The nanobody covered a patch of helices and adjoining loops on a core-binding (CB) domain-containing protein from Bacillales. This surface offered aromatic and aliphatic side chains for packing, along with charged groups and exposed backbone for hydrogen bonding.

Target sequence: MQKKSDFENWLNNSTSLSSSTISKYSGAINTMSKELSNYSYIEGSLYNLTDPGEIEGKLRKYLSIPEYCEKDRRGNRMYSNALKYYIAYSKELGSVLRNN

Starting nanobody: QVQLQESGGGLVQAGGSLRLSCAVSGIDVSASNMYWYRQAPGKQRELVAIIFTFDLKNYADSAKGRFTISRDNTKNTVYLQMDNLKPEDTAVYYCNARGSGADYWGQGTQVTVSS

Folding the sequences together gives this model.
């Protein structure tokens, strides 16, 4: 949706990641959203979260689930890296939230 | 207030190495996205390397395999280790911190690579 597209644009403009990697990471956030929702750890999508600390908490929840920790390991950290990039993005969000 | 100060530049022969430092005050480098850029005379500023939170690192194609970005949280300092330097690496190198819509730059350090 709009938040996914905004994240993709930020990755494209602010990193050296390839377009295929950007697509994999942005898609991984949706996958993780569904998986965390099945455990009732979030409602809706991770893309609805903007606070870096809250998102980091969801990363810890995700990796605390053995099957998802293993999936992440087998996927060369694709899922944890995708969410880590989303945290990095969230730290650059909000021109009205000055980081000083 | 946020301040970034680059150092470690200088004159070096091709094939040589330099380590650039970016000393940061006013924000924690551990919680910030930190960037290295360079600008040669008459050219646009270009990205060299990035270190995000969680030590996620990105490199421009021109830097891959030769440059390494890192940080030391106890000194609040970001580094760019530059190996196998080439004359085309000659530029002013700038560090840049981004967060919460704010954009902070150092004054730059000159790197000159002679053939």
């Amino acid at each position: 949706m709009q938040k996914k597209s905004d994240f993709e644009n930020w990755l494209n403009n602010s990193t050296s990641l390839s377009s295929s990697t950007i697509s994999k990471y942005s898609g991984a956030i949706n996958t993780m959203s569904k998986e965390l929702s099945n455990y009732s750890y979030i409602e809706g999508s991770l893309y609805n979260l903007t606070d870096p600390g809250e998102i980091e908490g969801k990363l810890r929840k995700y990796l605390s689930i053995p099957e998802y920790c293993e999936k992440d390991r087998r996927g060369n950290r694709m899922y944890s890296n995708a969410l880590k990039y989303y945290i990095a993005y969230s730290k650059e969000l909000g021109s009205v939230l000055r980081n000083n | 207030q946020v301040q970034l100060q680059e150092s470690g530049g200088g004159l070096v022969q091709a094939g040589g190495s330099l380590r650039l430092s970016c000393a940061v005050s006013g924000i924690d480098v551990s919680a910030s996205n930190m960037y290295w850029y360079r600008q040669a005379p008459g050219k646009q500023r270009e990205l060299v390397a990035i270190i995000f939170t969680f030590d996620l690192k990105n490199y421009a194609d021109s830097a891959k395999g030769r440059f390494t970005i890192s940080r030391d949280n106890t000194k609040n300092t970001v580094y760019l280790q530059m190996d196998n330097l080439k004359p085309e690496d000659t530029a002013v190198y700038y560090c840049n911190a981004r967060g919460s819509g704010a954009d902070y730059w150092g004054q730059g350090t000159q790197v000159t690579v002679s053939s």

Residues are numbered sequentially along each chain, without an antibody numbering scheme. Every structure and effect described here was predicted by computation, and binding was never measured. Each variant was compared with the parent sequence, the best design up to that point.

## Variant 1: N33Q and S100N

In the binder's CDR1, N33 hydrogen bonded to target E92 and the backbone of A88. In CDR3, S100 made a backbone hydrogen bond with target K91. The variant scored far below the parent sequence. Q33 still reached A88 but lost E92, and the N100 backbone bonded to target S95 and N99 instead. Binder A31 and Y35 also lost their bonds to K91 and E92, suggesting a shift along the helix.

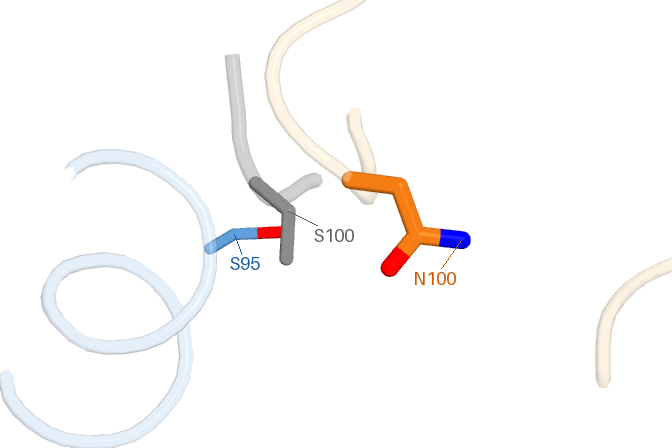
S100N near target S95, with the old binder laid onto the new pose and the old side chain gray, the new one orange and target residues blue. Only one of the repeated predictions is pictured each time, with dashes for its possible hydrogen bonds; only those that persist from model to model count as bonds in the text.

## Variant 2: F52D and F54L

Both edits fell in CDR2, where F52 packed against target W10, T15, Y85 and A88, and F54 against E56, K84 and I87. Together they were predicted to destabilize the complex severely. No reliable binding pose emerged. Burying an aspartate in a largely nonpolar site is a plausible cause, although the pair did not separate the effects.

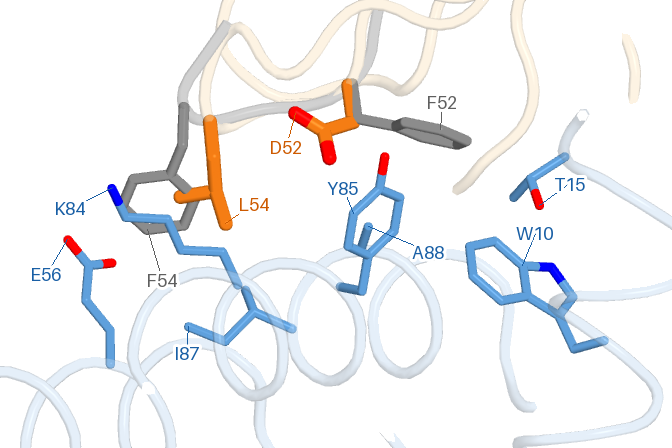
F52D and F54L laid onto the earlier design's pose, near target W10, K84, Y85 and I87.

## Variant 3: R98Y and S100R

Binder R98 in CDR3 lay against target E92, while S100 bonded to the K91 backbone. This variant fell far below the parent sequence, and its position on the target was uncertain. It removed a positive charge beside a glutamate and added one near a lysine, either of which could have been costly.

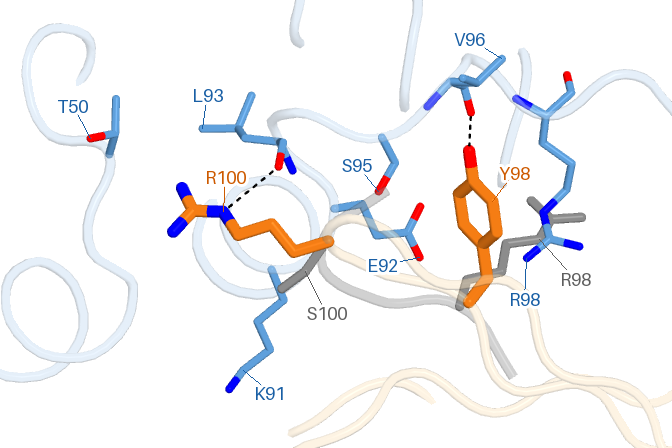
R98Y and S100R near target K91, E92 and L93.

## Variant 4: F52L

The binder's F52 ring, which lay against target W10, T15, Y85 and A88, was replaced by leucine. The edit was predicted to stabilize the complex and was carried forward. L52 packed on Y85 and A88, although binder N58 lost its hydrogen bond to Y85. Binder L47 now met T15, and T53 gained packing on A88 and a hydrogen bond to K91. A smaller hydrophobic side chain may have let these neighbors settle closer.

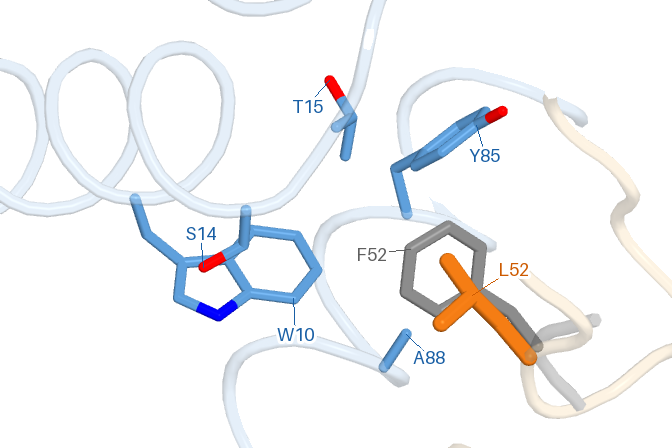
F52L with target W10, T15, Y85 and A88.

## Variant 5: N33F and I50T

Binder N33 hydrogen bonded to target A88 and E92, and I50 in CDR2 packed on T15. With both replaced, the design scored far below the parent sequence. It could not be placed on the target with confidence. Phenylalanine cannot make asparagine's side-chain hydrogen bonds, which made position 33 a suspect, though only by inference.

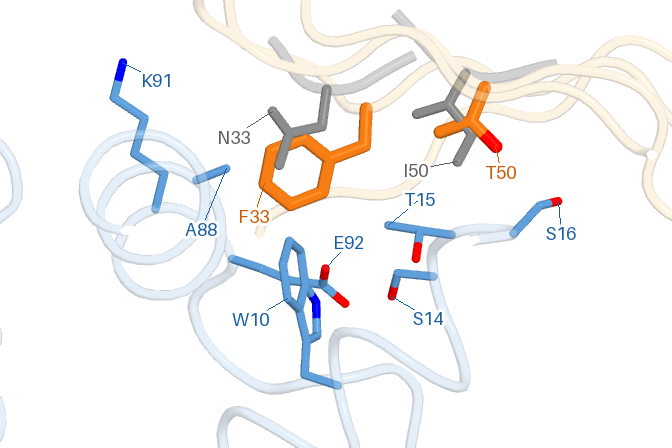
N33F and I50T near target T15, A88 and E92.

## Variant 6: I50T and K57I

In CDR2, I50 rested on target T15, whereas K57 only grazed Y85. The pair scored above the parent sequence, and both edits were kept. T50 brushed target S14, and I57 made no lasting contact. Binder N58 regained its bond to Y85 but stopped packing on S16, and T53 lost its bond to K91. These exchanges did not clearly explain the gain. Threonine was evidently tolerated here, which strengthened the case against N33F.

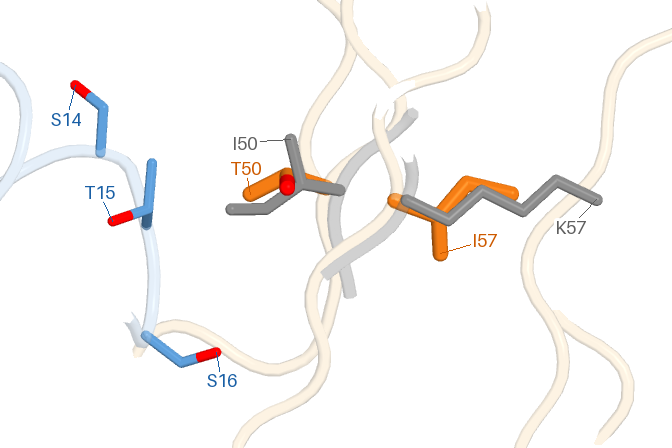
I50T and K57I beside target S14, T15 and S16.

## Variant 7: F54L

Binder F54 lay across target E56, K84 and I87. Substituting leucine left the predicted stability about the same, and the parent sequence stood. L54 lost E56 but still packed on K84 and I87, so an aromatic ring seemed dispensable. This also pointed to F52D as the likelier trouble in variant 2.

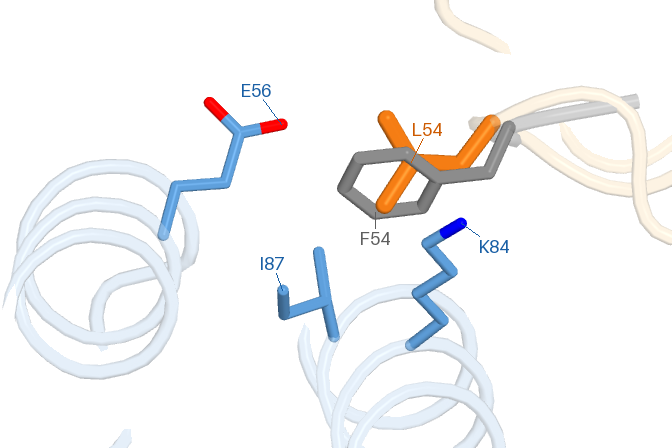
F54L with target E56, K84 and I87.

## Variant 8: N33I and G101K

Binder N33 supplied hydrogen bonds to target A88 and E92, while G101 in CDR3 lightly touched S95. A large destabilization was predicted. I33 packed on W10, A88 and E92 without hydrogen bonding, and K101 found no steady partner. New contacts formed with target N13, S14 and L93, but binder L52 and T53 came away from A88. Nonpolar packing may have been a poor replacement for asparagine's bonds, though the lysine could also have contributed.

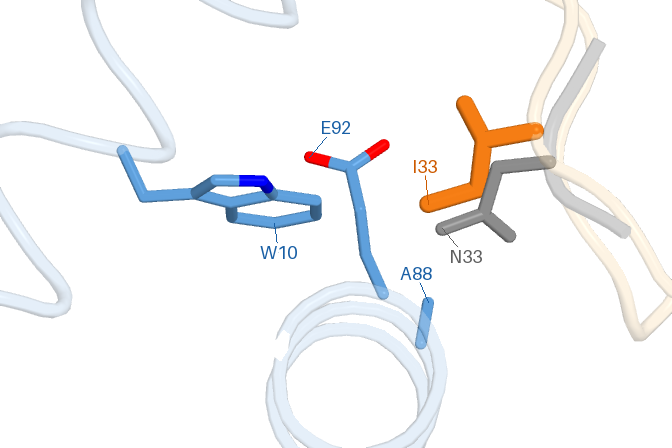
N33I with target W10, A88 and E92.

## Variant 9: L56M

L56 in the binder's CDR2 packed against target K84 and Y85. The methionine variant scored about level with the parent sequence and was not adopted. M56 touched the same residues, suggesting that either flexible hydrophobic side chain could cover the tyrosine ring and the lysine's aliphatic stem.

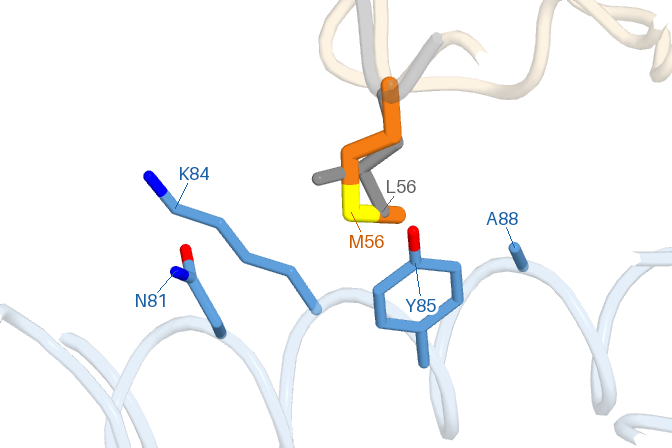
L56M near target N81, K84, Y85 and A88.

## Variant 10: N58L

Binder N58, in CDR2, packed on target T15 and hydrogen bonded to S16 and Y85. Leucine in its place was predicted to destabilize the complex greatly. L58 packed on T15, L17 and Y85 but made no hydrogen bonds. Because the side chains are similar in size, the loss of the polar amide was the likely reason.

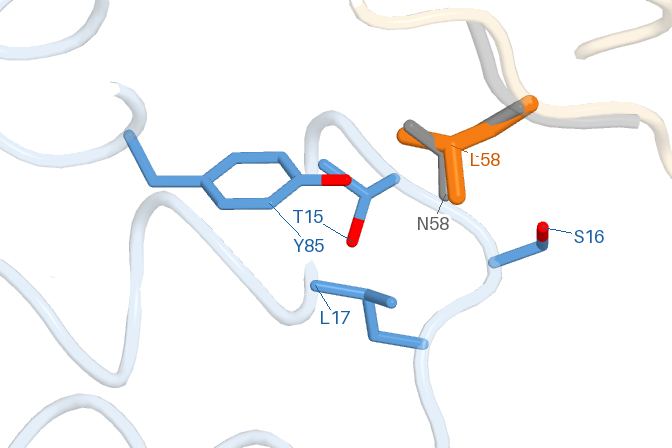
N58L with target T15, S16, L17 and Y85.

## Variant 11: F54R and L56D

Binder F54 and L56 together covered target E56, K84, Y85 and I87. The charged pair scored far below the parent sequence. No dependable pose was found, even though arginine might have complemented E56 and aspartate K84. This stretch of the target probably needed nonpolar cover more than charge pairing.

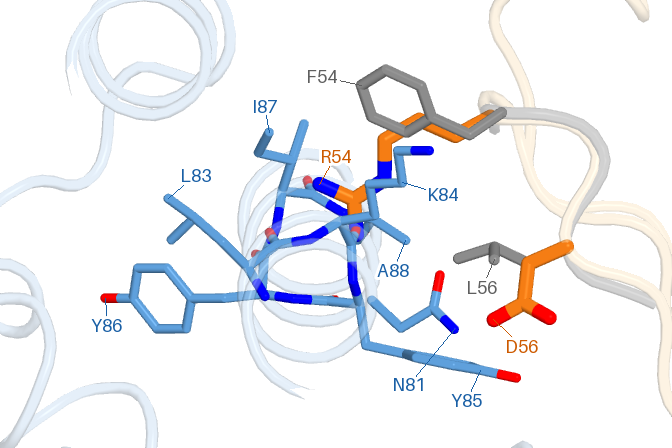
F54R and L56D laid onto the earlier design's pose, near target K84, Y85 and I87.

## Variant 12: L52Y and F54L

Binder L52 packed on target Y85 and A88, and F54 on E56, K84 and I87. The combination was predicted to destabilize the complex. Y52 additionally reached W10 and hydrogen bonded to the S14 backbone, and L54 kept the old contacts, but binder T53 lost its packing on A88. Since F54L alone had been neutral, tyrosine was the likely cause. Like the original phenylalanine, its ring may have held neighboring residues off the helix.

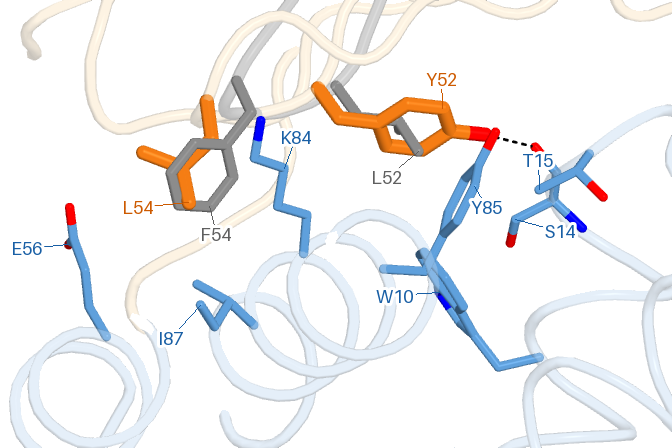
L52Y and F54L with target W10, S14, K84, Y85 and I87.

## Variant 13: G99E and S100G

In this parent sequence, CDR3 residue G99 barely reached target K91 and E92, and S100 only skimmed K91. The variant scored higher, so both edits were carried forward. E99 remained at the margin, but G100 and G101 formed backbone-to-backbone hydrogen bonds with K91 and E92, respectively, restoring a pairing seen in the starting design. Glycine's flexibility may have helped, although neither edit was tested alone.

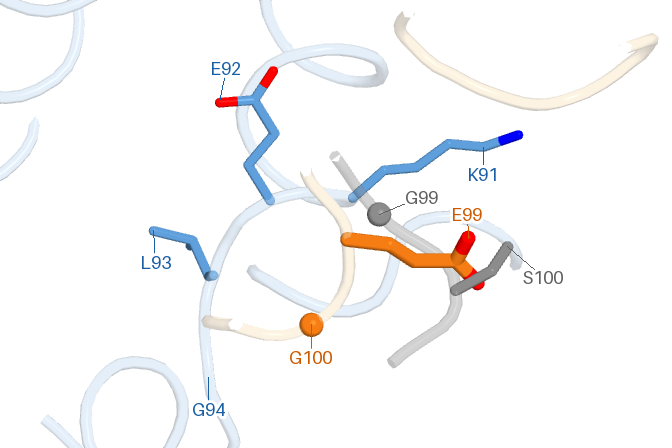
G99E and S100G near target K91, E92, L93 and G94, with the old binder laid onto the new pose.

## Variant 14: R98H and G101F

Binder R98 now formed a salt bridge with target E92 and a hydrogen bond to S14, and G101 bonded to the E92 backbone. Replacing them gave a design that scored below the parent sequence. H98 merely packed on E92, and F101 lay on G94 without the backbone bond. Histidine is shorter than arginine and mostly uncharged, and lost polar interactions at either position could account for the decline.

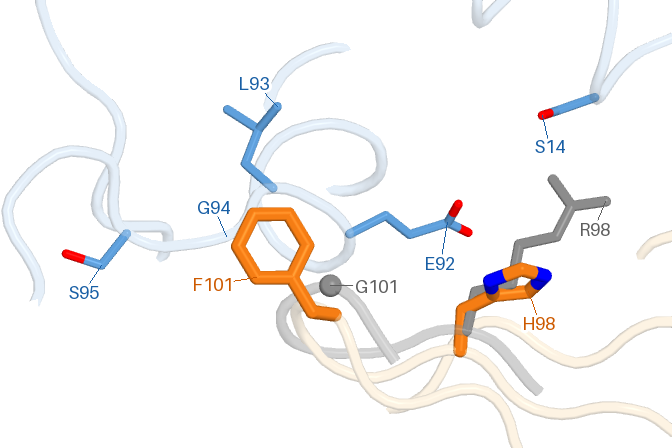
R98H and G101F near target S14, E92 and G94.

## Variant 15: A31P

A31 in the binder's CDR1 hydrogen bonded through its backbone to target K91. Proline made little difference to the predicted stability, and alanine was retained. P31 kept the bond, as would be expected if it involved the carbonyl oxygen, which proline still provides.

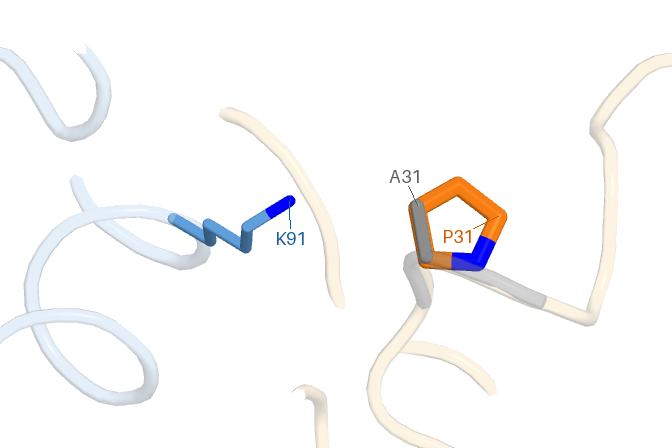
A31P beside target K91.

## Variant 16: G100P

Binder G100 was paired with the backbone of target K91. Here proline was predicted to destabilize the complex. P100 packed on K91 without the hydrogen bond, and binder G101 lost its bond to E92. Proline lacks an amide hydrogen and restricts the backbone, either of which could have broken the pairing.

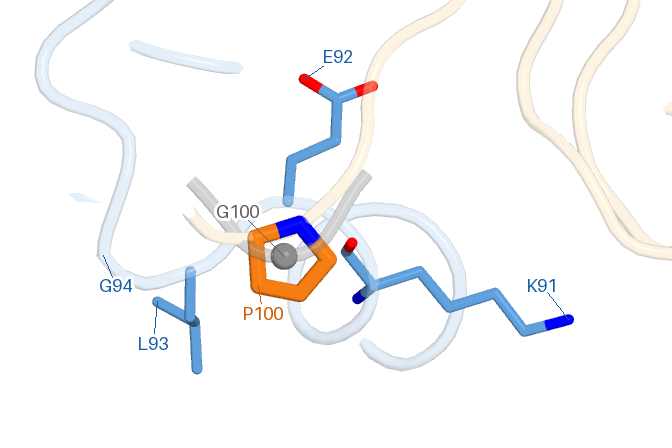
G100P near target K91, E92, L93 and G94.

## Variant 17: N58H and G100F

Binder N58 packed on target T15 and hydrogen bonded to S16 and Y85, while G100 bonded to the K91 backbone. The variant scored on a par with the parent sequence, which remained in place. H58 preserved the hydrogen bonds and added packing on L17 and Y85. F100 kept the backbone bond and packed on the target's K91 and R98, though binder F54 lost E56 and Y59 lost its bond to S16. Both substitutions seemed tolerable with their hydrogen bonds intact, but opposing effects could have canceled.

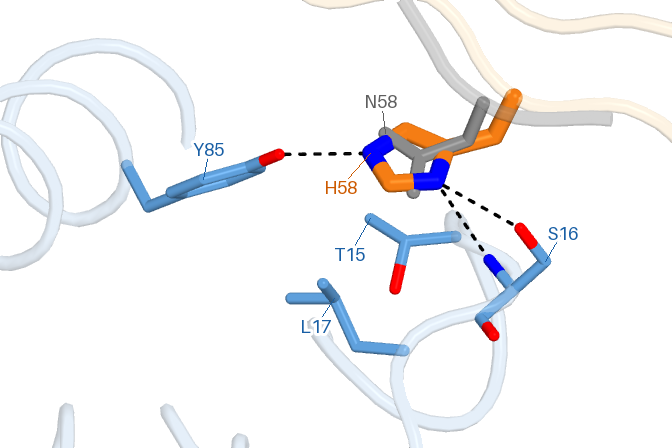
N58H with target T15, S16, L17 and Y85.

## The resulting design

The best design was variant 13, carrying I50T, F52L, K57I, G99E and S100G. It scored far above the starting nanobody, and its interface was predicted with confidence.

Final nanobody: QVQLQESGGGLVQAGGSLRLSCAVSGIDVSASNMYWYRQAPGKQRELVATILTFDLINYADSAKGRFTISRDNTKNTVYLQMDNLKPEDTAVYYCNAREGGADYWGQGTQVTVSS

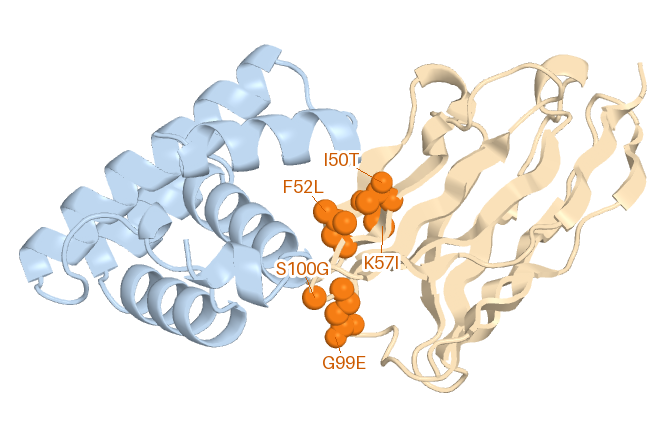
The final complex, with the target pale blue, the binder pale orange and side chains that differ from the start shown as orange spheres.

The predictions favored nonpolar CDR2 side chains over the target's K84, Y85, I87 and A88. Leucine suited binder position 52 better than an aromatic ring. Phenylalanine or leucine served at 54, and leucine or methionine at 56. Variants that put charges at these positions fared very poorly.

Around this patch, the predictions favored hydrogen bonding. Binder position 58 needed a polar partner for target S16 and Y85, with asparagine sufficient and histidine a possible alternative. Target E92 was held by binder N33, Y35 and R98. Every variant that replaced N33 or R98 scored lower, although each carried a second edit.

Finally, the favored CDR3 paired its backbone at positions 100 and 101 with target K91 and E92. Glycine worked at both, and phenylalanine appeared acceptable at 100. The predictions argued against proline at 100 and against trading the interface's hydrogen bonds for extra nonpolar contact.